# Side-chain swaps in an antibody Fv against an Actinomadura RelE/ParE toxin

The target is a type II toxin-antitoxin system RelE/ParE family toxin from Actinomadura: MPRSVRWLAAAWDQLQELPTEMFKDAQRVAGGLMADPCPQDAEPDPEIPDTFIIRTKLIVLFYRLSADEIDIAGVWPDS

The starting Fv, numbered sequentially along each chain: VH: EVQLVQSGAEVKKPGASVKVSCKASGYTFTGLTIHWVRQAPGQGLEWMGRINDYIGEDNYAQKFQGRVTMTRDTSISTAYMELSRLRSDDTAVYYCARDTGRYWGQGTLVTVSS VL: QSVLTQPPSVSEAPRQRVTISCSGSSSNNGITPVHWYQQLPGKAPKLLIYYNKYRPAGVSDRFSGSKSGTSASLAISGLQSEDEADYYCAAQDIFLDELVFGGGTKLTVL

Here is the predicted structure of the unmutated complex.
């Protein structure tokens, strides 16, 4: 039973401001979380529980994991 | 070219409400977030909240929850911020902003005095 | 409530370099990017730096930003009298899903 992905308000704003290739990369990462909510490249935040960080060549994406939802809390350029 | 033009200054009595408008031009208004930020005389910037009808979610700063309502009318590319039960410490310049503050309205002075 | 701390004022001579600090906790600027705004007297704020270090079009390369951990800095080189303004940092508070401004720093060019 896959979790649903939800963009929190701040992350939604950030997503809309990304250049096209970063926007596509963010959507790919977020979509992949439905099938694998803890991919190998996800790093847990050491201070904020249930919060994870994925860094690609293009973006940084922060998400919170709960029983039935994946909340995208932030996304911005990595370079 | 993107511009945000706000309604004119207002003078209100304590207990009243004020509704400030912010009209956007130069692009599609739908699906984009408008922030509201205020600044009391001699003070810093204070974020009040944001509105975006695409995600169906308002987000107001906890300090203003229950007193602020943010709305929009996409047919005229205009966003609104209404603050109720005004008190003297609500005297401030109220700004709308977009794109992480790449675009700001000119500000609307609201004065609350008895 | 989350707080971003800035010095209330800084001053420096023309043509010199100044830095303005912005300090917070891990819940507001320890993870999320910091943005910087300039506010000239009587004017609306203007975006100078977004996502820690990027300048929007039209902003001089005399302005630069950096971030390390929960501390961010705005640097202004080649100071000019027109740089006299208030400067604000801002960052997201992830727990509250709110934007938070620092208290502001008044820059005086002596």
């Amino acid at each position: 039973m896959p979790r649903s992905v939800r963009w929190l308000a701040a992350a939604w704003d950030q997503l809309q401001e990304l250049p096209t290739e970063m926007f596509k990369d963010a959507q790919r990462v977020a979509g992949g979380l439905m099938a694998d909510p803890c991919p190998q490249d996800a790093e847990p935040d050491p201070e904020i529980p249930d919060t994870f960080i994925i860094r690609t060549k293009l973006i940084v994406l922060f998400y919170r994991l709960s029983a039935d939802e994946i909340d995208i809390a932030g996304v911005w350029p990595d370079s | 070219e993107v511009q945000l033009v706000q309604s004119g200054a207002e003078v209100k009595k304590p207990g009243a409400s004020v509704k400030v408008s912010c009209k956007a031009s130069g692009y599609t208004f739908t699906g984009l977030t408008i922030h509201w930020v205020r600044q009391a005389p001699g003070q810093g910037l204070e974020w009040m909240g944001r509105i975006n009808d695409y995600i169906g979610e308002d987000n107001y700063a906890q300090k203003f929850q229950g007193r602020v309502t943010m709305t929009r009318d996409t047919s005229i590319s205009t966003a609104y911020m209404e603050l109720s039960r005004l008190r003297s410490d609500d005297t401030a310049v109220y700004y709308c902003a977009r794109d992480t503050g790449r675009y700001w309205g000119q500000g609307t002075l609201v004065t609350v005095s008895s | 409530q989350s707080v971003l701390t800035q010095p209330p004022s800084v001053s420096e001579a023309p043509r010199q370099r100044v830095t303005i600090s912005c300090s917070g906790s891990s819940s507001n600027n320890g993870i999320t990017p910091v943005h910087w705004y300039q506010q000239l007297p009587g004017k609306a704020p203007k975006l100078l730096i977004y996502y820690n270090k990027y300048r929007p079009a039209g902003v001089s390369d005399r302005f630069s930003g950096s971030k390390s951990g929960t501390s961010a800095s705005l640097a202004i080189s080649g100071l000019q009298s027109e740089d006299e303004a208030d400067y604000y940092c801002a960052a997201q508070d992830i727990f509250l899903d709110e934007l938070v401004f620092g208290g502001g720093t008044k820059l005086t060019v002596l």

All structures and effects on binding are computed, judged from predicted models of the interface rather than measured.

## The heavy-chain and light-chain loops

The first mutant combines heavy-chain Gly31Asn (CDR-H1) with light-chain Tyr51Arg/Tyr54Phe (CDR-L2). The starting Fv is not reliably placed on the target, so the old residues have no assignable contacts. The modelled interaction gets weaker, and the start remains the parent sequence.

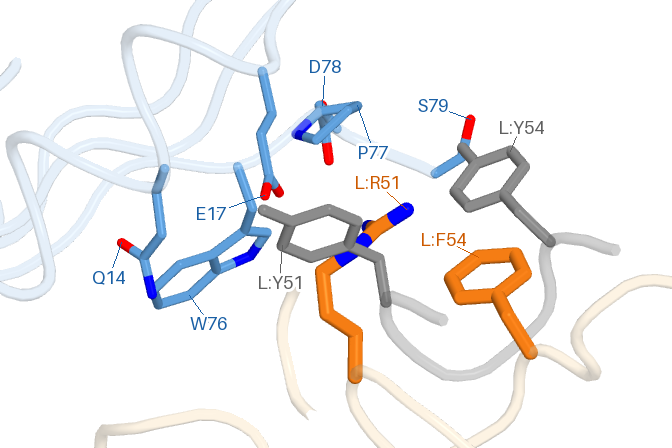
Light-chain Tyr51Arg/Tyr54Phe with target Gln14, Glu17, Trp76 and Pro77, showing old side chains in gray, new ones in orange and target residues in blue. Each close-up shows one of several predicted models, with close polar atoms joined by dashes; the text goes by what most predictions agree on, which may be fewer bonds.

Light-chain Tyr54Gly/Phe95Leu/Asp97Phe removes a CDR-L2 ring and makes CDR-L3 more hydrophobic at position 97. These swaps are expected to hurt, and with the placement still uncertain, contacts offer no explanation.

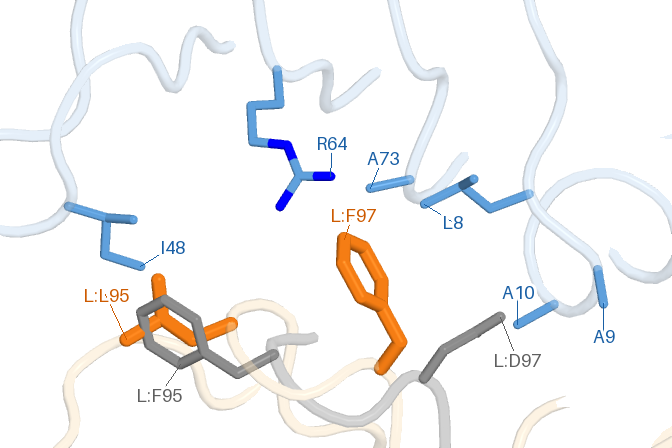
Light-chain Phe95Leu/Asp97Phe with target Leu8, Ala9, Ala10, Ile48 and Ala73.

Heavy-chain Arg50Asn replaces a long, positive CDR-H2 side chain with a short, neutral one. Predicted binding weakens. As the only swap, it suggests that the arginine's charge or reach matters, although no partner can be identified here.

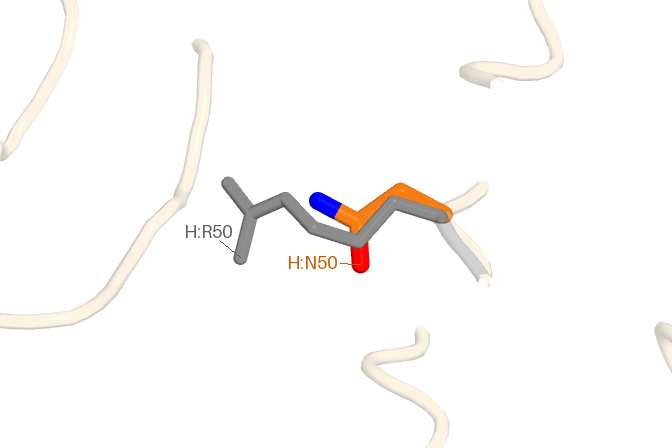
Heavy-chain Arg50Asn, with the old binder overlaid on the new pose and no target residue near enough to draw.

In CDR-L1, light-chain Ile31Val/Pro33Glu shortens one side chain and trades a rigid ring for an acid. The pair is expected to hurt, for reasons the unsettled model does not reveal.

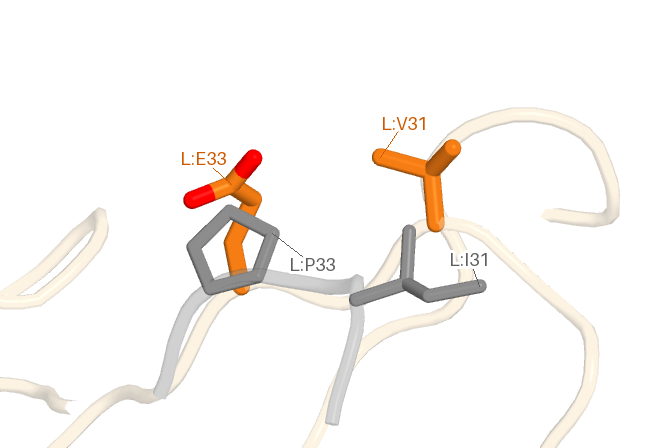
Light-chain Ile31Val/Pro33Glu, with the old binder overlaid on the new pose and no target residue within drawing range.

Light-chain Ser26Ala/Asp97Tyr removes a CDR-L1 hydroxyl and tries another aromatic at position 97. The modelled interaction weakens. Both mutants with a ring there fare poorly, but each carries other swaps.

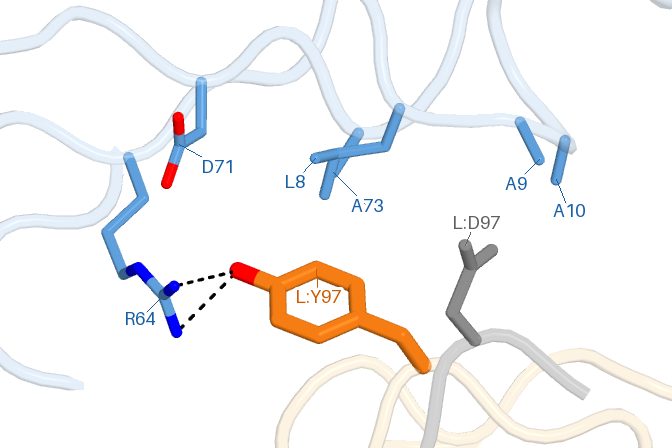
Light-chain Asp97Tyr with target Leu8, Ala9, Ala10, Arg64 and Ala73.

Heavy-chain Asp99Asn neutralizes a CDR-H3 acid while preserving its size. Predicted binding is essentially unchanged, and the swap is not kept. Removing this charge is apparently not enough to settle the complex.

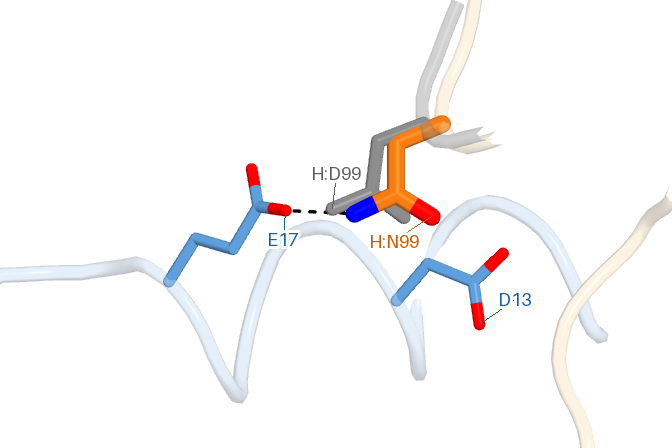
Heavy-chain Asp99Asn with target Asp13 and Glu17, the old binder overlaid on the new pose.

Heavy-chain Gly31Tyr/Ile55Thr adds bulk to CDR-H1 and polarity to CDR-H2. The computed interaction is weaker. Both mutants that replace Gly31 lose ground, though neither isolates it.

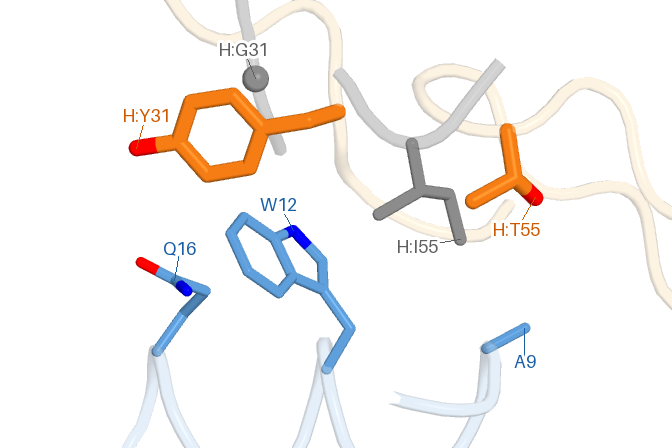
Heavy-chain Gly31Tyr/Ile55Thr with target Ala9, Trp12 and Gln16.

Heavy-chain Asn52Gln/Tyr54Phe, in CDR-H2, is paired with light-chain Pro33Ala. Although modest chemically, the combination is expected to hurt, and again there are no dependable contacts to interpret.

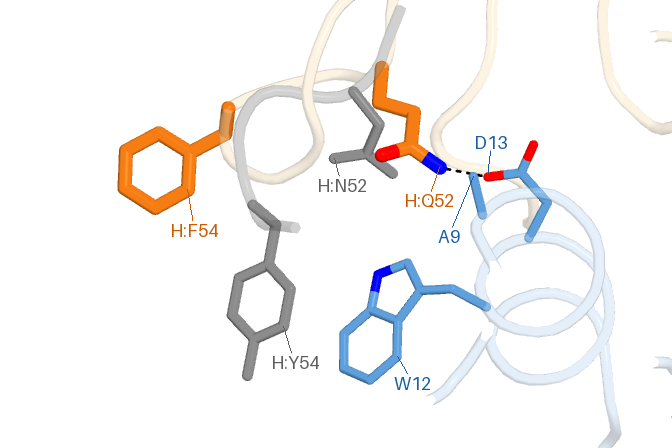
Heavy-chain Asn52Gln/Tyr54Phe with target Ala9, Trp12 and Asp13.

Light-chain Ser26Thr/Thr32Lys/Tyr54Glu introduces a positive charge in CDR-L1 and a negative one in CDR-L2. Modelled binding declines with no clear structural cause, leaving the parent sequence unchanged.

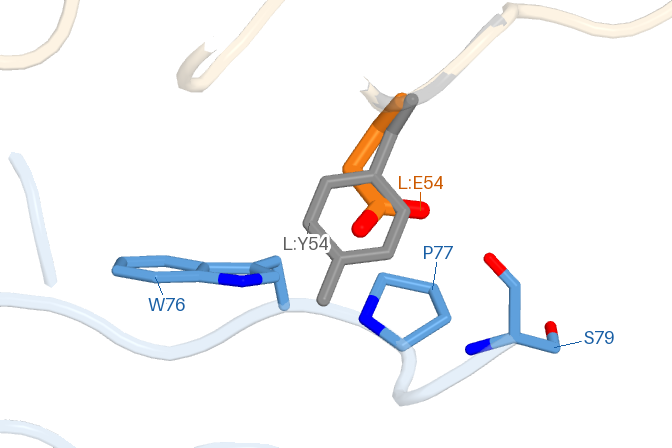
Light-chain Tyr54Glu with target Trp76, Pro77 and Ser79, the old binder overlaid on the new pose.

## The loops along the target helix

Heavy-chain Asp99Ser and light-chain Asp97Gln remove an acid from each CDR3, neither with a known contact. The modelled interaction gets much stronger, and this mutant becomes the parent sequence.

The Fv now has a defined position. Light-chain Gln97 lies against target Leu8 and Ala10 and hydrogen-bonds to the backbone of Ala9, Ala10 and Ala73, while heavy-chain Ser99 only grazes target Glu17. Glutamine's flexible amide can both donate and accept hydrogen bonds, which may suit this exposed backbone better than a short acid or an aromatic ring. Serine may ease repulsion from Glu17, but neutral asparagine made little difference there. The contacts point toward Gln97, although neither swap is tested alone.

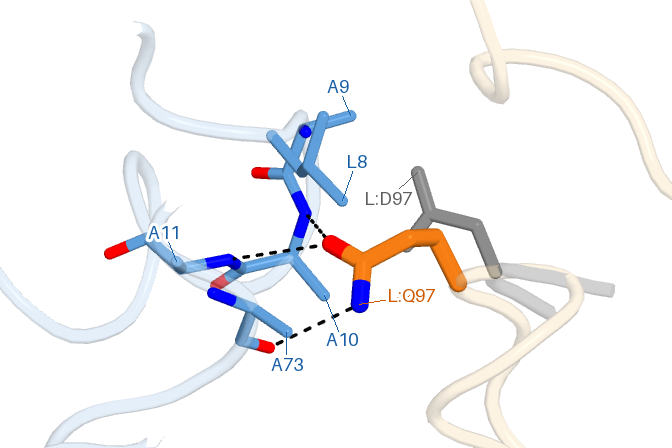
Light-chain Asp97Gln with target Leu8, Ala9, Ala10, Ala11 and Ala73.

Heavy-chain Thr33Phe replaces a CDR-H1 residue that touches and hydrogen-bonds to target Asp13. The swap is expected to help and is carried forward.

Phe33 gives up that bond but rests across target Ala9, Trp12 and Asp13. Elsewhere in the heavy chain, the Gly31 backbone gains a hydrogen bond to target Trp12, Leu32 meets Gln16, and Thr100 meets Glu17. Heavy-chain Arg50 loses contact with target Ala10, as does heavy-chain Tyr54 with Trp12. A broad nonpolar face covering the helix, with the accompanying adjustments, probably outweighs one polar bond.

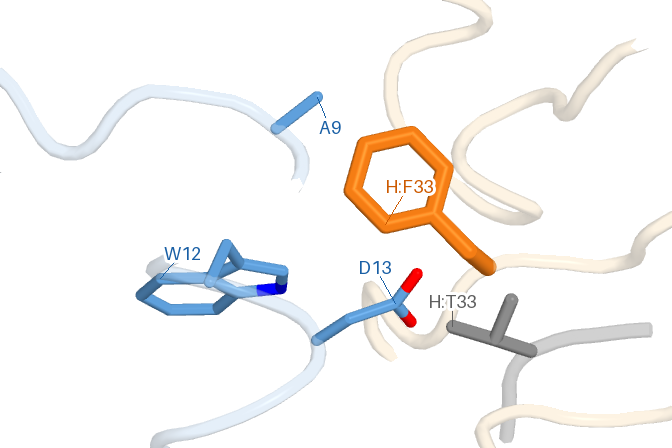
Heavy-chain Thr33Phe with target Ala9, Trp12 and Asp13.

## The patch around Ile48, Phe62 and Trp76, and the periphery

Light-chain Asn29His/Gly30Arg/Phe95Ile alters two CDR-L1 residues that lack persistent contacts and a CDR-L3 ring that rests on target Ile48. The modelled interaction strengthens, and all three swaps enter the parent sequence.

Ile95 keeps the Ile48 contact, His29 brushes the same target residue, and Arg30 lightly touches target Asp45 and Ile53. A positive charge near the acidic loop may be useful, and isoleucine may fit Ile48 more snugly. These small contact changes do not establish which swap is responsible.

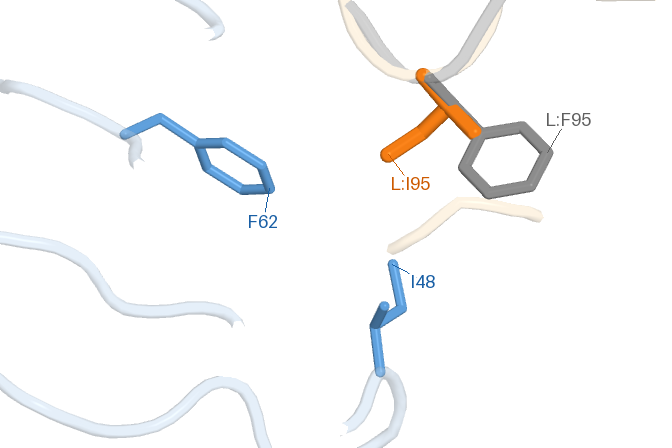
Light-chain Phe95Ile with target Ile48 and Phe62.

Heavy-chain Asp58Ala and light-chain Ile31Ala/Thr32Ala trim three side chains, of which only Thr32 has a steady contact, with target Trp76. Predicted binding becomes much weaker, so the swaps are dropped.

Light-chain Ala32 still meets Trp76, and Ala31 skims target Phe62 and Trp76. Heavy-chain Ala58 makes no lasting contact, while its neighbour Asn59 loses target Ala9. So little change hardly explains so large a decline; the original side chains may help to shape their loops.

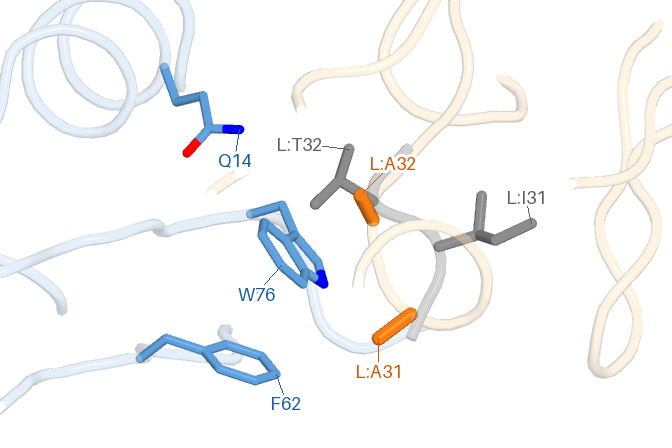
Light-chain Ile31Ala/Thr32Ala with target Gln14, Phe62 and Trp76.

The next mutant pairs heavy-chain Leu32Tyr with light-chain Ile94Leu. Leu32 sits against target Gln16, and Ile94, in CDR-L3, against target Phe62, Ala73 and Trp76. The pair is expected to hurt and is not retained.

Leu94 keeps only Phe62, whereas Tyr32 reaches both Gln16 and Glu17. Heavy-chain Arg98 takes over the Glu17 salt bridge from Arg102, and Ser99 gains hydrogen bonds to target Asp13 and Glu17. However, heavy-chain Gly31 loses its bond to Trp12, and Thr100 loses Glu17. The new polar bonds seem not to repay a poorer hydrophobic fit, a disturbed helix contact, or both.

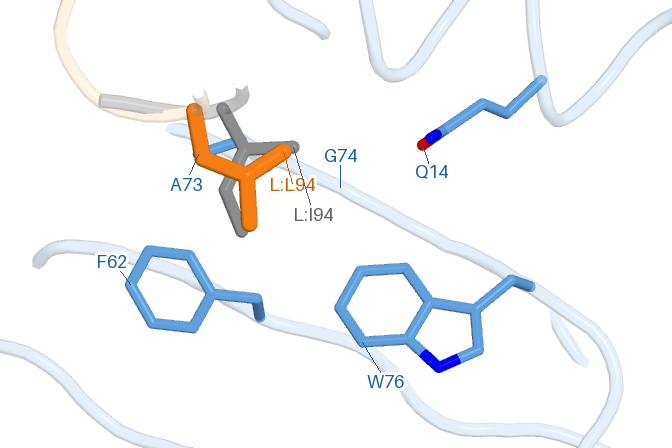
Light-chain Ile94Leu with target Phe62, Ala73 and Trp76.

Heavy-chain Ile55Asn changes a CDR-H2 residue with no steady target contact. The modelled interaction stays about level, and the parent sequence stands. Asparagine also finds no partner, which suggests that this position lies outside the interface.

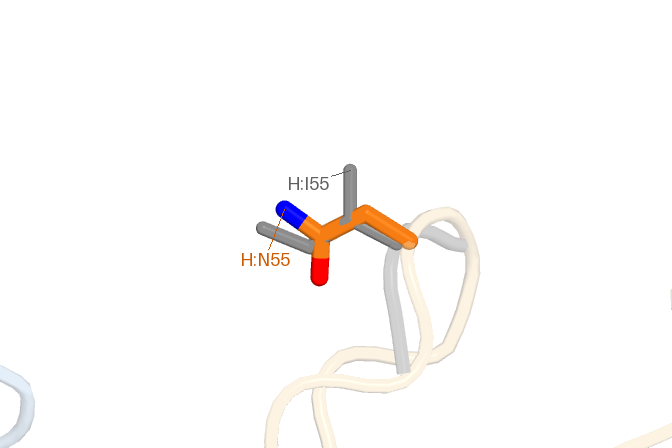
Heavy-chain Ile55Asn, with no target residue close enough to draw.

Heavy-chain Leu32Tyr returns with light-chain Ile31Ala/Ile94Leu. In the parent sequence, Leu32 contacts target Gln16, Ile94 contacts Phe62, Ala73 and Trp76, and Ile31 has no regular partner. The modelled interaction gets weaker, and the swaps are set aside.

Tyr32 now only grazes Gln16 and Glu17, Ala31 brushes Trp76, and Leu94 holds Phe62 and Trp76 but misses Ala73. Heavy-chain Ser99 gains a hydrogen bond to target Glu17, while heavy-chain Asn59 loses Ala9 and light-chain Thr32 loses Trp76. Both Leu94 mutants lack the Ala73 contact, suggesting that isoleucine's branching fits better, but both also carry Tyr32.

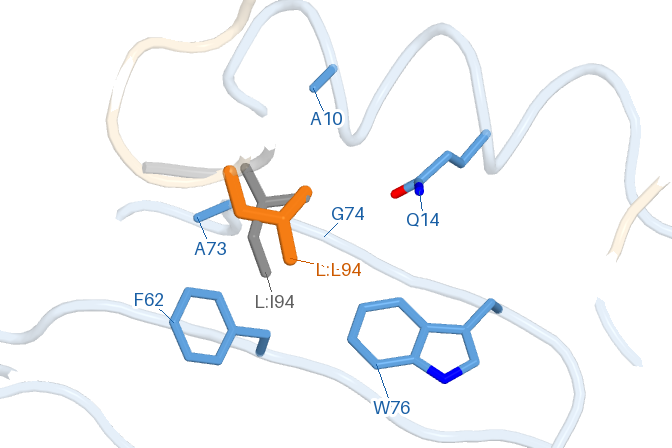
Light-chain Ile94Leu with target Ala10, Phe62, Ala73 and Trp76.

## What the target wants from a binder

The best design carries heavy-chain Thr33Phe/Asp99Ser and light-chain Asn29His/Gly30Arg/Phe95Ile/Asp97Gln. Its interface is confidently modelled, and its predicted binding is far stronger than that of the start.

Its sequence is: VH: EVQLVQSGAEVKKPGASVKVSCKASGYTFTGLFIHWVRQAPGQGLEWMGRINDYIGEDNYAQKFQGRVTMTRDTSISTAYMELSRLRSDDTAVYYCARSTGRYWGQGTLVTVSS VL: QSVLTQPPSVSEAPRQRVTISCSGSSSNHRITPVHWYQQLPGKAPKLLIYYNKYRPAGVSDRFSGSKSGTSASLAISGLQSEDEADYYCAAQDIILQELVFGGGTKLTVL

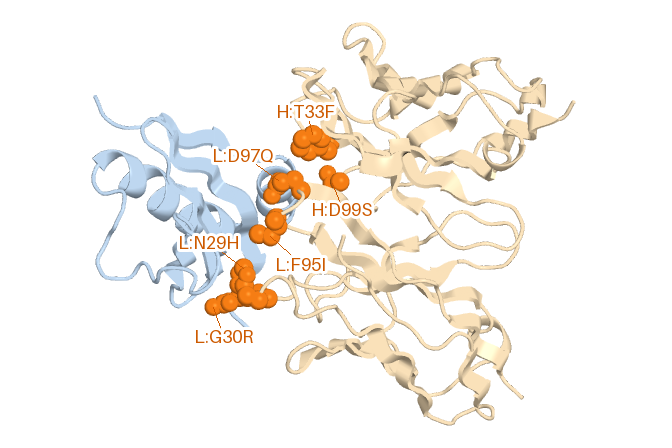
The whole final complex, with the target in pale blue, the binder in pale orange and side chains that differ from the start as orange spheres.

Along the target helix, the predictions favor an aromatic at heavy-chain 33 over Ala9 and Trp12, the one gain traced to a single swap. Heavy-chain Gly31 and Leu32 flank it, meeting Trp12 and Gln16. The helix's acids take positive or hydrogen-bonding partners: heavy-chain Arg50 and His35 for Asp13, and Arg102 for Glu17, with small, neutral Ser99 nearby. At the start of the helix, the models favor glutamine at light-chain 97 to bond with the target backbone.

The target's hydrophobic patch is best served in these models by branched aliphatic residues, with light-chain Ile94 on Phe62, Ala73 and Trp76, and Ile95 on Ile48. Light-chain Thr32, Pro33 and Tyr51 also cover Trp76, and both light-chain Tyr51 and Tyr54 lie against Pro77.

The predictions disfavor replacing heavy-chain Arg50 with asparagine. On evidence from combined swaps only, they also argue against keeping both CDR3 aspartates, placing a ring at light-chain 97, enlarging heavy-chain Gly31 or Leu32, exchanging light-chain Ile94 for leucine, and trimming light-chain Ile31 and Thr32 together with heavy-chain Asp58.